# Substitutions in a minibinder against flavodoxin

The target is flavodoxin from *Nitratidesulfovibrio vulgaris*.

Target sequence: MPKALIVYGSTTGNTEYTAETIARELADAGYEVDSRDAASVEAGGLFEGFDLVLLGCSTWGDDSIELQDDFIPLFDSLEETGAQGRKVACFGCGDSSYEYFCGAVDAIEEKLKNLGAEIVQDGLRIDGDPRAARDDIVGWAHDVRGAI

Starting binder sequence: DDDDEDLQRRKKLAMKEWKKLRKKFRRALARLARQMARELAKTSSKKERARIKEKYAAKMAKVRAIRKRAQFRVAEKYGVIAF

Folding the sequences together gives this model.
Amino acid sequence: MPKALIVYGSTTGNTEYTAETIARELADAGYEVDSRDAASVEAGGLFEGFDLVLLGCSTWGDDSIELQDDFIPLFDSLEETGAQGRKVACFGCGDSSYEYFCGAVDAIEEKLKNLGAEIVQDGLRIDGDPRAARDDIVGWAHDVRGAI
Amino acid sequence: DDDDEDLQRRKKLAMKEWKKLRKKFRRALARLARQMARELAKTSSKKERARIKEKYAAKMAKVRAIRKRAQFRVAEKYGVIAF
């Protein structure tokens, strides 16, 4: 049974909803899913033992990239997680009317790539309310599943 | 267009106000983390360390709940969407 870790940084619940939707789709596909709030994790060895790691982080930025506050300690310590060789993908909510639409997703993907992780799918970037984009979230989760 | 310019201005104002508030929340959470570290340094008991972590997890959860409400209030004030 494949094991998936989901870690999400969410302040108002939008990226948490996205993570829950993805977790449900993976569980329905036979994954053992462990979904955690970034506020509650420690980076050391976090990714060890997982076949797939999905990282979600909200962006609310204008002329700079602003990661969701609870995600920042994990981002700063990603090298400690066991990312090298790990299959990963990223997701997040943002607002396309800002200069840096889903810039947190971009930043996390770049750092994971530099650490030697295998990005298995282009990141899911949700503009606005994820409840209005549920079909996109479900489709993305299906695509991630197919890329493993 | 003028409607787009007004919305962009309100989004910038919302972000400016939010950046000030999240700085206060970051300081509050950092203070709790330091307090927890001091208490954890006083004991090697697994049971007592777990109790201390639970206590501070509850305190931090309260701060994060207030932070969530504050972000919604800022978004509502300026007529923009919260994330």

The structures and binding effects described here, however plausible, are computed predictions rather than measurements.

## F83E

With the starting design as the reference, is F83E a gain, a loss or neutral for binding? A predicted loss.

Phe83, at the binder's C-terminus, rests against target Trp60, Gly94 and Asp95 and makes a backbone hydrogen bond to target Thr12. With glutamate there, the candidate cannot be placed reliably on the target. A negative charge probably suits neither the aromatic surface nor the nearby aspartate.

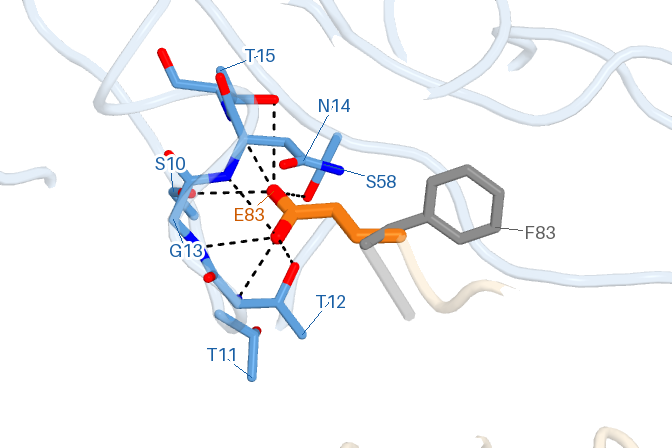
F83E is shown with the old side chain gray, the new one orange, and target residues, including Thr11, Thr12 and Asn14, blue. The close-ups each come from a single predicted structure, whose polar contacts are dashed; the text follows the consensus of the predictions, so the two can differ.

## M15N

Does binding get worse or better with M15N? Most likely neither, by prediction, so the reference stays.

Met15, in the binder's first helix, lies against target Trp60, Gly61 and Asp62. The shorter asparagine reaches only Asp62 but hydrogen-bonds to it, which may offset the lost packing.

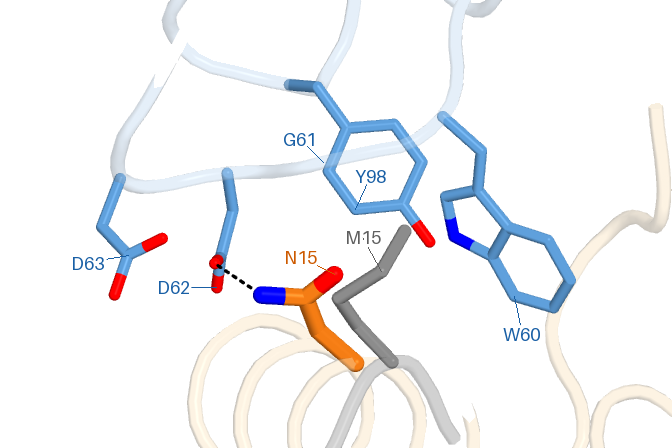
M15N is shown with target Trp60, Gly61, Asp62 and Tyr98.

## Q8H and R26W

Does the candidate with Q8H and R26W gain or lose affinity? It is predicted to lose affinity.

In the binder's first helix, Gln8 hydrogen-bonds to the backbone of target Ser97, and Arg26 forms a salt bridge with target Asp69. The candidate has no dependable modelled placement. Tryptophan cannot replace the charge pairing, a plausible cause, though neither substitution is tested alone.

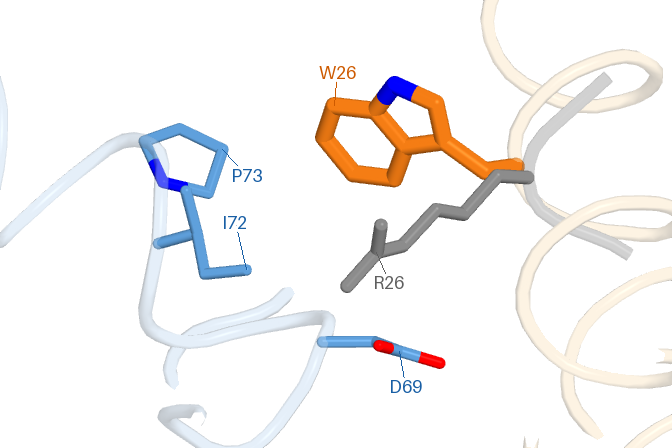
R26W is shown with target Asp69, Ile72 and Pro73.

## Q71H and F72L

Would you label Q71H with F72L a gain, a loss or neutral? A large predicted gain, and this candidate becomes the reference.

Both positions lie in the binder's second helix. His71 keeps glutamine's contacts with target Thr11 and Trp60 but leaves target Thr12, which Leu72 touches as phenylalanine did. Elsewhere, binder Ile81 now meets target Gly128 and Asp129, and binder Lys11 settles against target Asp95. A ring at 71 and less bulk at 72 may seat the binder better, but their contributions cannot be separated.

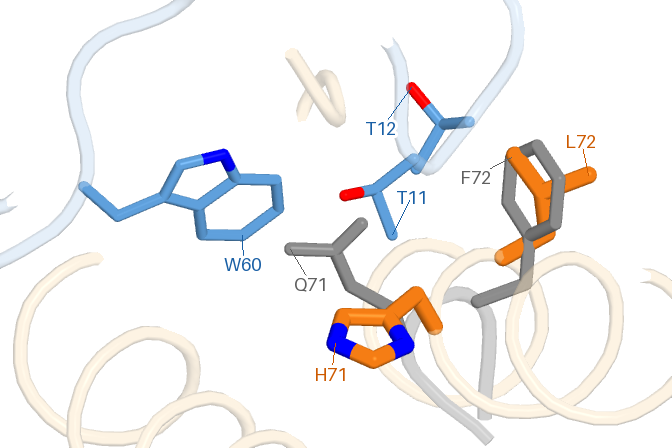
Q71H and F72L are shown with target Thr11, Thr12 and Trp60.

## H71F and F83L

Is binding worse or better with H71F and F83L? Better, according to the prediction, and both are carried forward into the reference.

Binder Phe71 touches target Thr11 and Trp60, as histidine did. Leu83 keeps the tail against target Trp60, Gly94 and Tyr98, but gives up target Asp95 and the backbone hydrogen bond to target Thr12. Binder Lys19 gains a salt bridge with target Asp62. A less polar ring beside the target's tryptophan may help, although either substitution could be responsible.

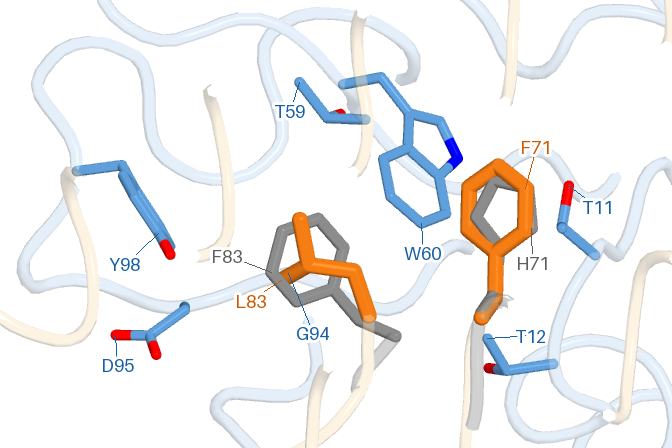
H71F and F83L are shown with target Thr11, Trp60, Gly94 and Tyr98.

## D1G and K46R

Do D1G and K46R together raise or lower affinity? Neither; computed affinity is about the same, and the reference stays.

Position 1 is the binder's N-terminus, and position 46 is in its second helix. Neither has a lasting contact with the target before or after, which probably explains the indifference.

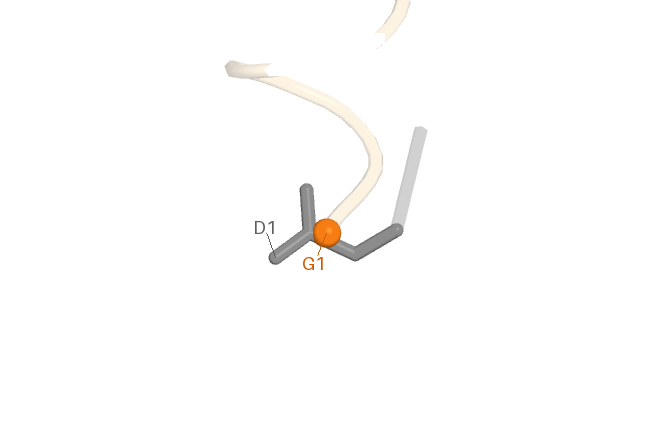
D1G is shown with no target residue close enough to draw.

## M15K and R26P

Does M15K with R26P count as a gain, a loss or neutral? A large predicted loss.

Binder Lys15 retains methionine's contacts with target Gly61, Asp62 and Tyr98 and adds a hydrogen bond to that glycine's backbone. Binder Pro26 only grazes target Asp69, where arginine made a salt bridge. Proline also lacks the backbone NH that a helix uses, so distortion may add to the damage, though Lys15 could share the blame.

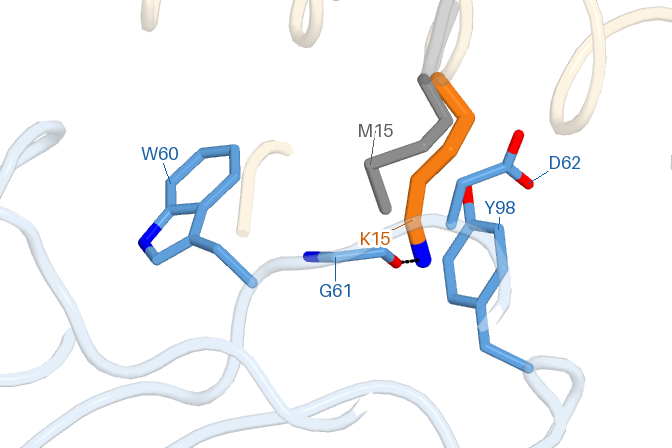
M15K is shown with target Trp60, Gly61, Asp62 and Tyr98.

## R64Y and R67S

Can you tell whether binding gets worse or better with R64Y and R67S? Far worse, the prediction says.

Both arginines reach from the binder's second helix to form salt bridges with target Asp70, while Arg64 also touches target Ala39 and Arg67 target Thr11. Their uncharged replacements hold no steady contact, and the binder sits differently. The arginines seem to act as an anchor on this acidic residue.

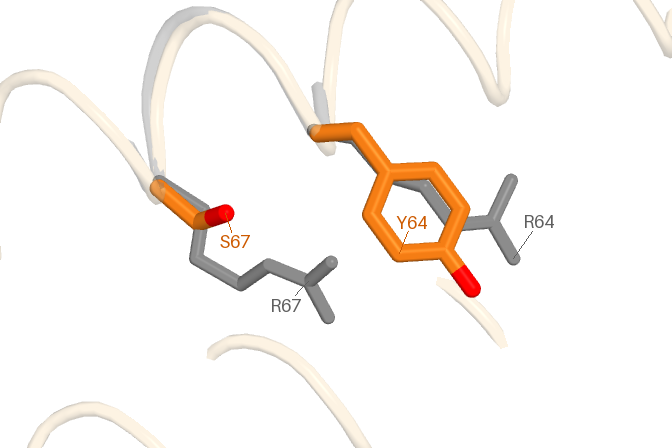
R64Y and R67S are shown with the old binder laid onto the new pose and no target residue near enough to draw.

## I81N

Does the I81N candidate gain or lose affinity? Neither; modelled affinity hardly moves, and the substitution is not kept.

In the binder's tail, Ile81 leans on target Gly128, whereas asparagine touches and hydrogen-bonds to target Asp95. That bond may be balanced by losses elsewhere, including the salt bridge from binder Lys19 to target Asp62.

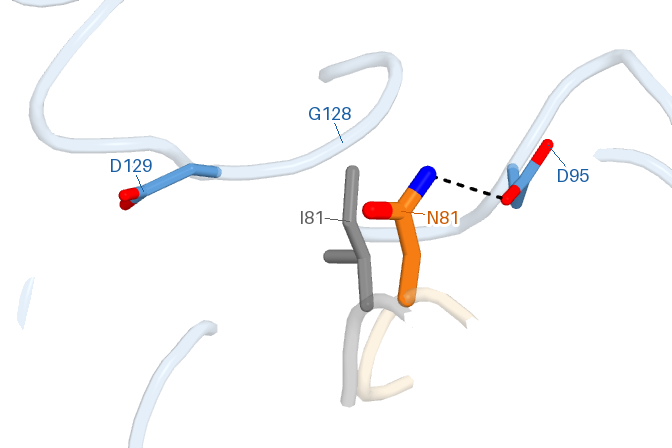
I81N is shown with target Asp95, Gly128 and Asp129.

## R26Y and R64V

Is R26Y with R64V a gain, a loss or neutral for binding? A large computed loss.

Binder Arg26 and Arg64 pair with target Asp69 and Asp70, respectively. Tyrosine and valine make no lasting contact, and the binder shifts to another placement. Removing a positive charge from each helix probably loosens its hold on this acidic patch.

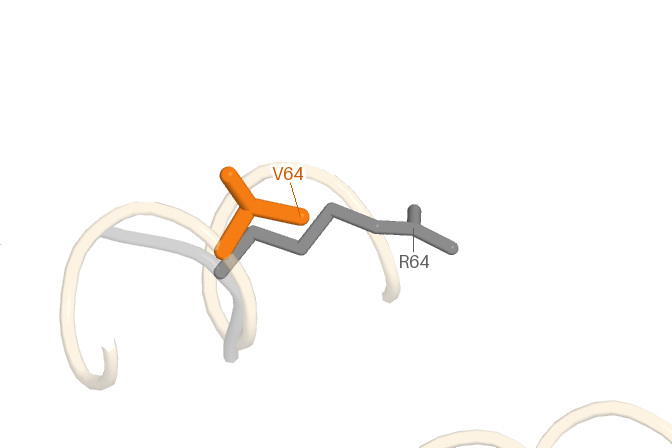
R64V is shown with the old binder overlaid on the new pose and no target residue within drawing range.

## E17D

Does E17D make binding worse or better? Most likely neither, as modelled, and the reference is unchanged.

Neither glutamate nor aspartate engages the target steadily from this spot in the binder's first helix. The charge is conserved, and the shorter side chain appears to matter little.

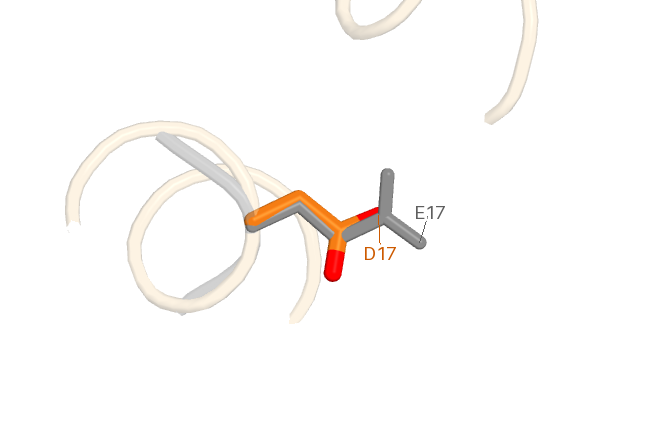
E17D is shown without target residues, as none lies close enough.

## M15N on the current reference

Does M15N gain or lose affinity now that the binder carries Phe71, Leu72 and Leu83? It is expected to lose affinity.

Here binder Met15 lies against target Gly61, Asp62 and Tyr98. Asparagine hydrogen-bonds to the tyrosine but loses the glycine. Binder Lys11 also loses its backbone hydrogen bond to target Tyr98, and binder Arg64 its salt bridge with target Asp70. The same substitution is neutral in the starting design, so its cost seems to depend on the surrounding interface.

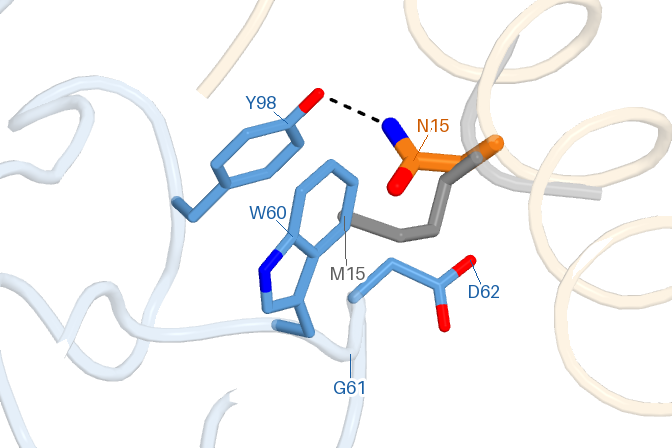
M15N is shown beside target Trp60, Gly61, Asp62 and Tyr98.

## M15E and K19R

How would you label M15E with K19R: gain, loss or neutral? A large predicted loss.

Binder Met15 touches target Gly61, Asp62 and Tyr98, and binder Lys19 pairs with that aspartate. Neither replacement keeps a steady contact, and the binder docks differently. Since arginine preserves the positive charge, repulsion between binder Glu15 and target Asp62 is a reasonable suspect, though it is not isolated.

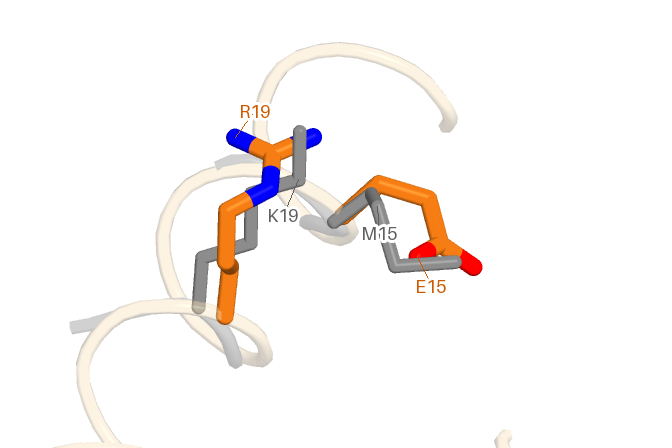
M15E and K19R are shown with the old binder superposed on the new pose and no target residue close enough to draw.

## K68T and L83S

Is binding worse or better with K68T and L83S? Much worse, by prediction.

Binder Lys68, in the second helix, rests on target Thr12, while binder Leu83 covers target Trp60, Gly94 and Tyr98. The short, polar replacements lose these contacts, and the binding arrangement changes. Lost reach and lost nonpolar surface may both contribute.

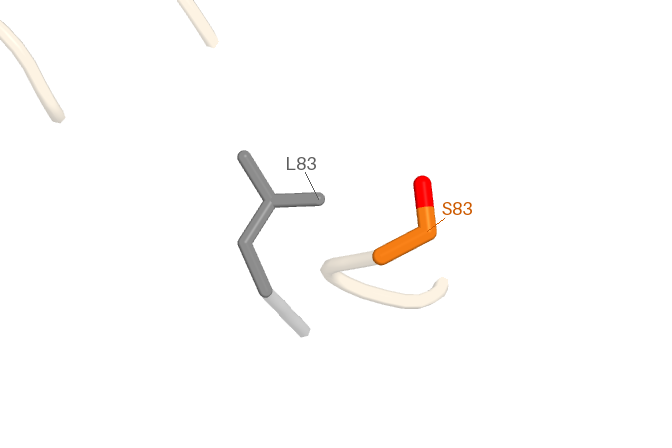
L83S is shown with the old binder laid onto the new pose and no target residue in drawing range.

## L83P

Does L83P gain or lose affinity for the target? It gains predicted affinity and becomes the reference.

Binder Pro83 stays against target Trp60 and restores the backbone hydrogen bond to target Thr12, while giving up target Gly94 and Tyr98. Binder Met15 now reaches target Trp60 too. In a terminal loop, with no helix to break, proline's nonpolar ring may hold the backbone in a useful shape.

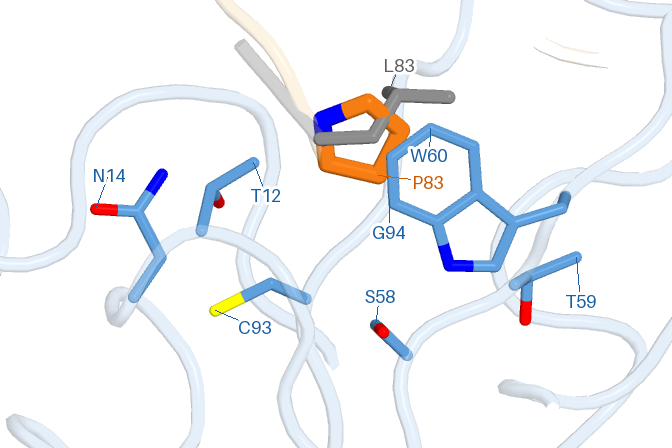
L83P is shown with target Thr12, Asn14, Trp60 and Gly94.

## W18F

Is W18F a gain, a loss or neutral for binding? A modelled loss.

Either aromatic side chain reaches target Trp60 from the binder's first helix. With phenylalanine, however, binder Lys11 loses its packing against target Asp95 and Ser97 and its backbone hydrogen bond to target Tyr98. The smaller ring may shift the helix, and new polar contacts elsewhere apparently do not compensate.

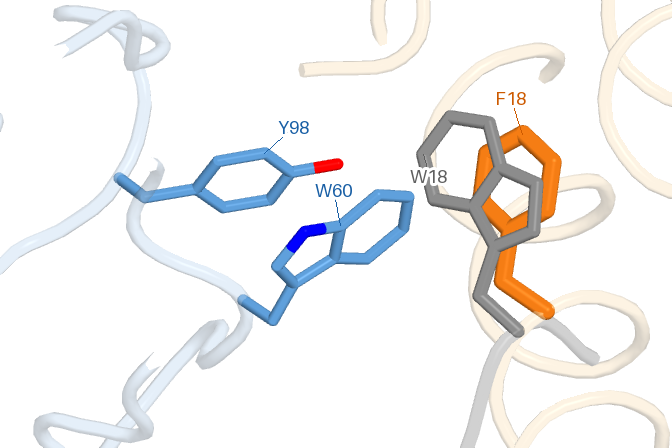
W18F is shown with target Trp60 and Tyr98.

## M15R and R22Y

Does binding get worse or better with M15R and R22Y? Far worse, as computed.

Binder Arg15 adds hydrogen bonds to target Tyr98 and the backbones of target Trp60 and Gly61, but loses methionine's packing against the tryptophan. Further along the first helix, Tyr22 hydrogen-bonds to target Asp69, replacing arginine's salt bridges with target Glu66 and Asp69. Binder Lys11 loses contacts as well. The new hydrogen bonds seem a poor exchange for charge pairing and packing.

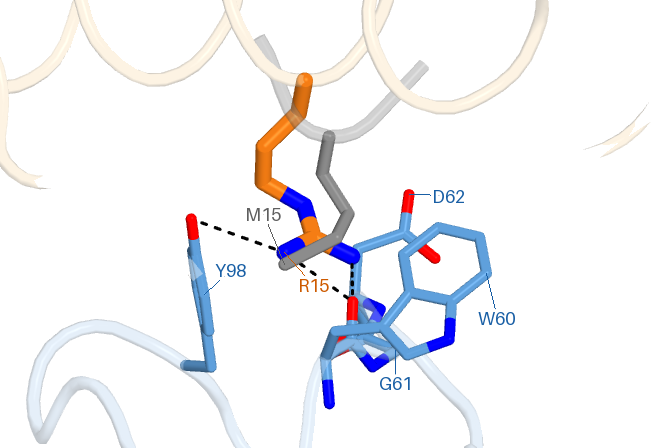
M15R is shown with target Trp60, Gly61, Asp62 and Tyr98.

## W18F and K68R

Does the candidate with W18F and K68R gain or lose affinity? Neither; predicted affinity is about level, so the reference stays.

Binder Phe18 still meets target Trp60. Binder Arg68 keeps lysine's contact with target Thr12, adding a hydrogen bond to its backbone and a salt bridge with target Glu16. Because W18F alone is a predicted loss, K68R appears to compensate, plausibly through these new bonds.

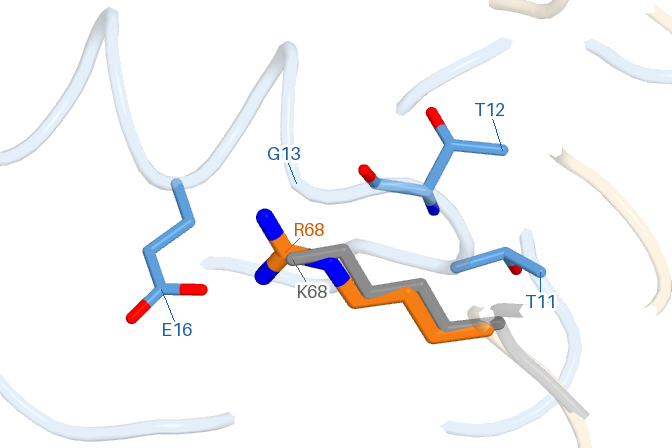
K68R is shown with target Thr11, Thr12, Gly13 and Glu16.

## R22N

Would you call R22N a gain, a loss or neutral? A predicted loss.

Binder Arg22 lies along target Trp60 and Glu66 and forms salt bridges with target Glu66 and Asp69. Asparagine only brushes that aspartate, probably because it lacks both the length and the charge.

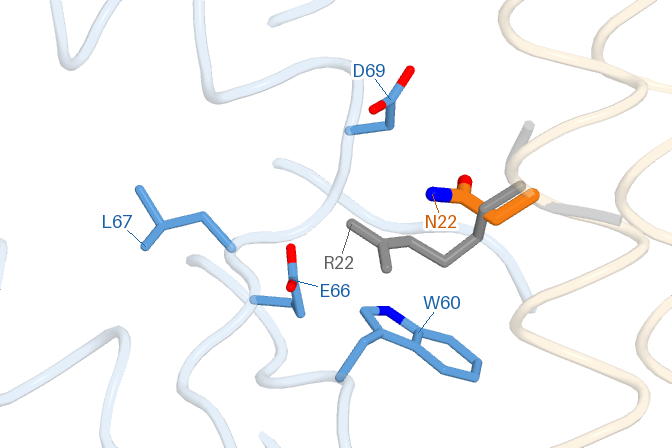
R22N is shown with target Trp60, Glu66, Leu67 and Asp69.

## What the predictions favor

The best design overall is the L83P candidate. It differs from the start by Q71F, F72L and F83P and is predicted to bind far better.

Final binder sequence: DDDDEDLQRRKKLAMKEWKKLRKKFRRALARLARQMARELAKTSSKKERARIKEKYAAKMAKVRAIRKRAFLRVAEKYGVIAP

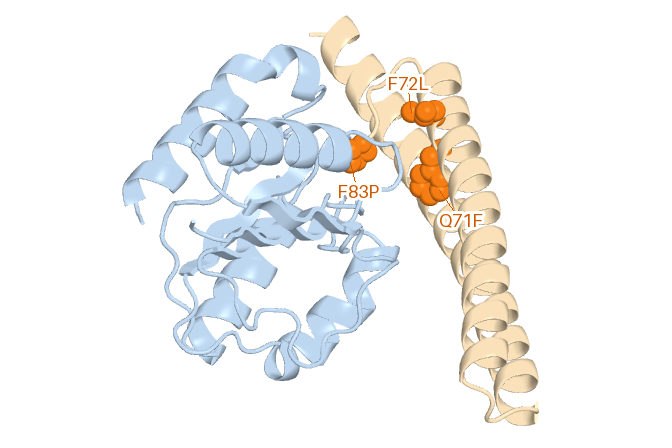
The whole final complex is shown with the target pale blue, the binder pale orange and the side chains that differ from the start as orange spheres.

The predictions favor nonpolar side chains around target Trp60: methionine at binder position 15, tryptophan at 18, phenylalanine at 71 and proline at 83. Binder Leu72 and the backbone of Pro83 engage target Thr12. Of the retained substitutions, only the proline is tested alone.

They also favor long, positive side chains facing the target's acids. Binder Lys11 pairs with target Asp95, Arg22 with target Glu66 and Asp69, Arg26 with target Asp69, and Arg64 and Arg67 with target Asp70. Binder position 68 suits lysine or arginine, while positions 1, 17, 46 and 81 tolerate the substitutions tried.

The predictions argue against removing the interface arginines, shrinking binder Trp18 on its own, or putting glutamate at 83. Asparagine at 15 is neutral at best. Charged residues at 15, serine at 83 and proline within the first helix also look risky, though each appears only alongside another substitution.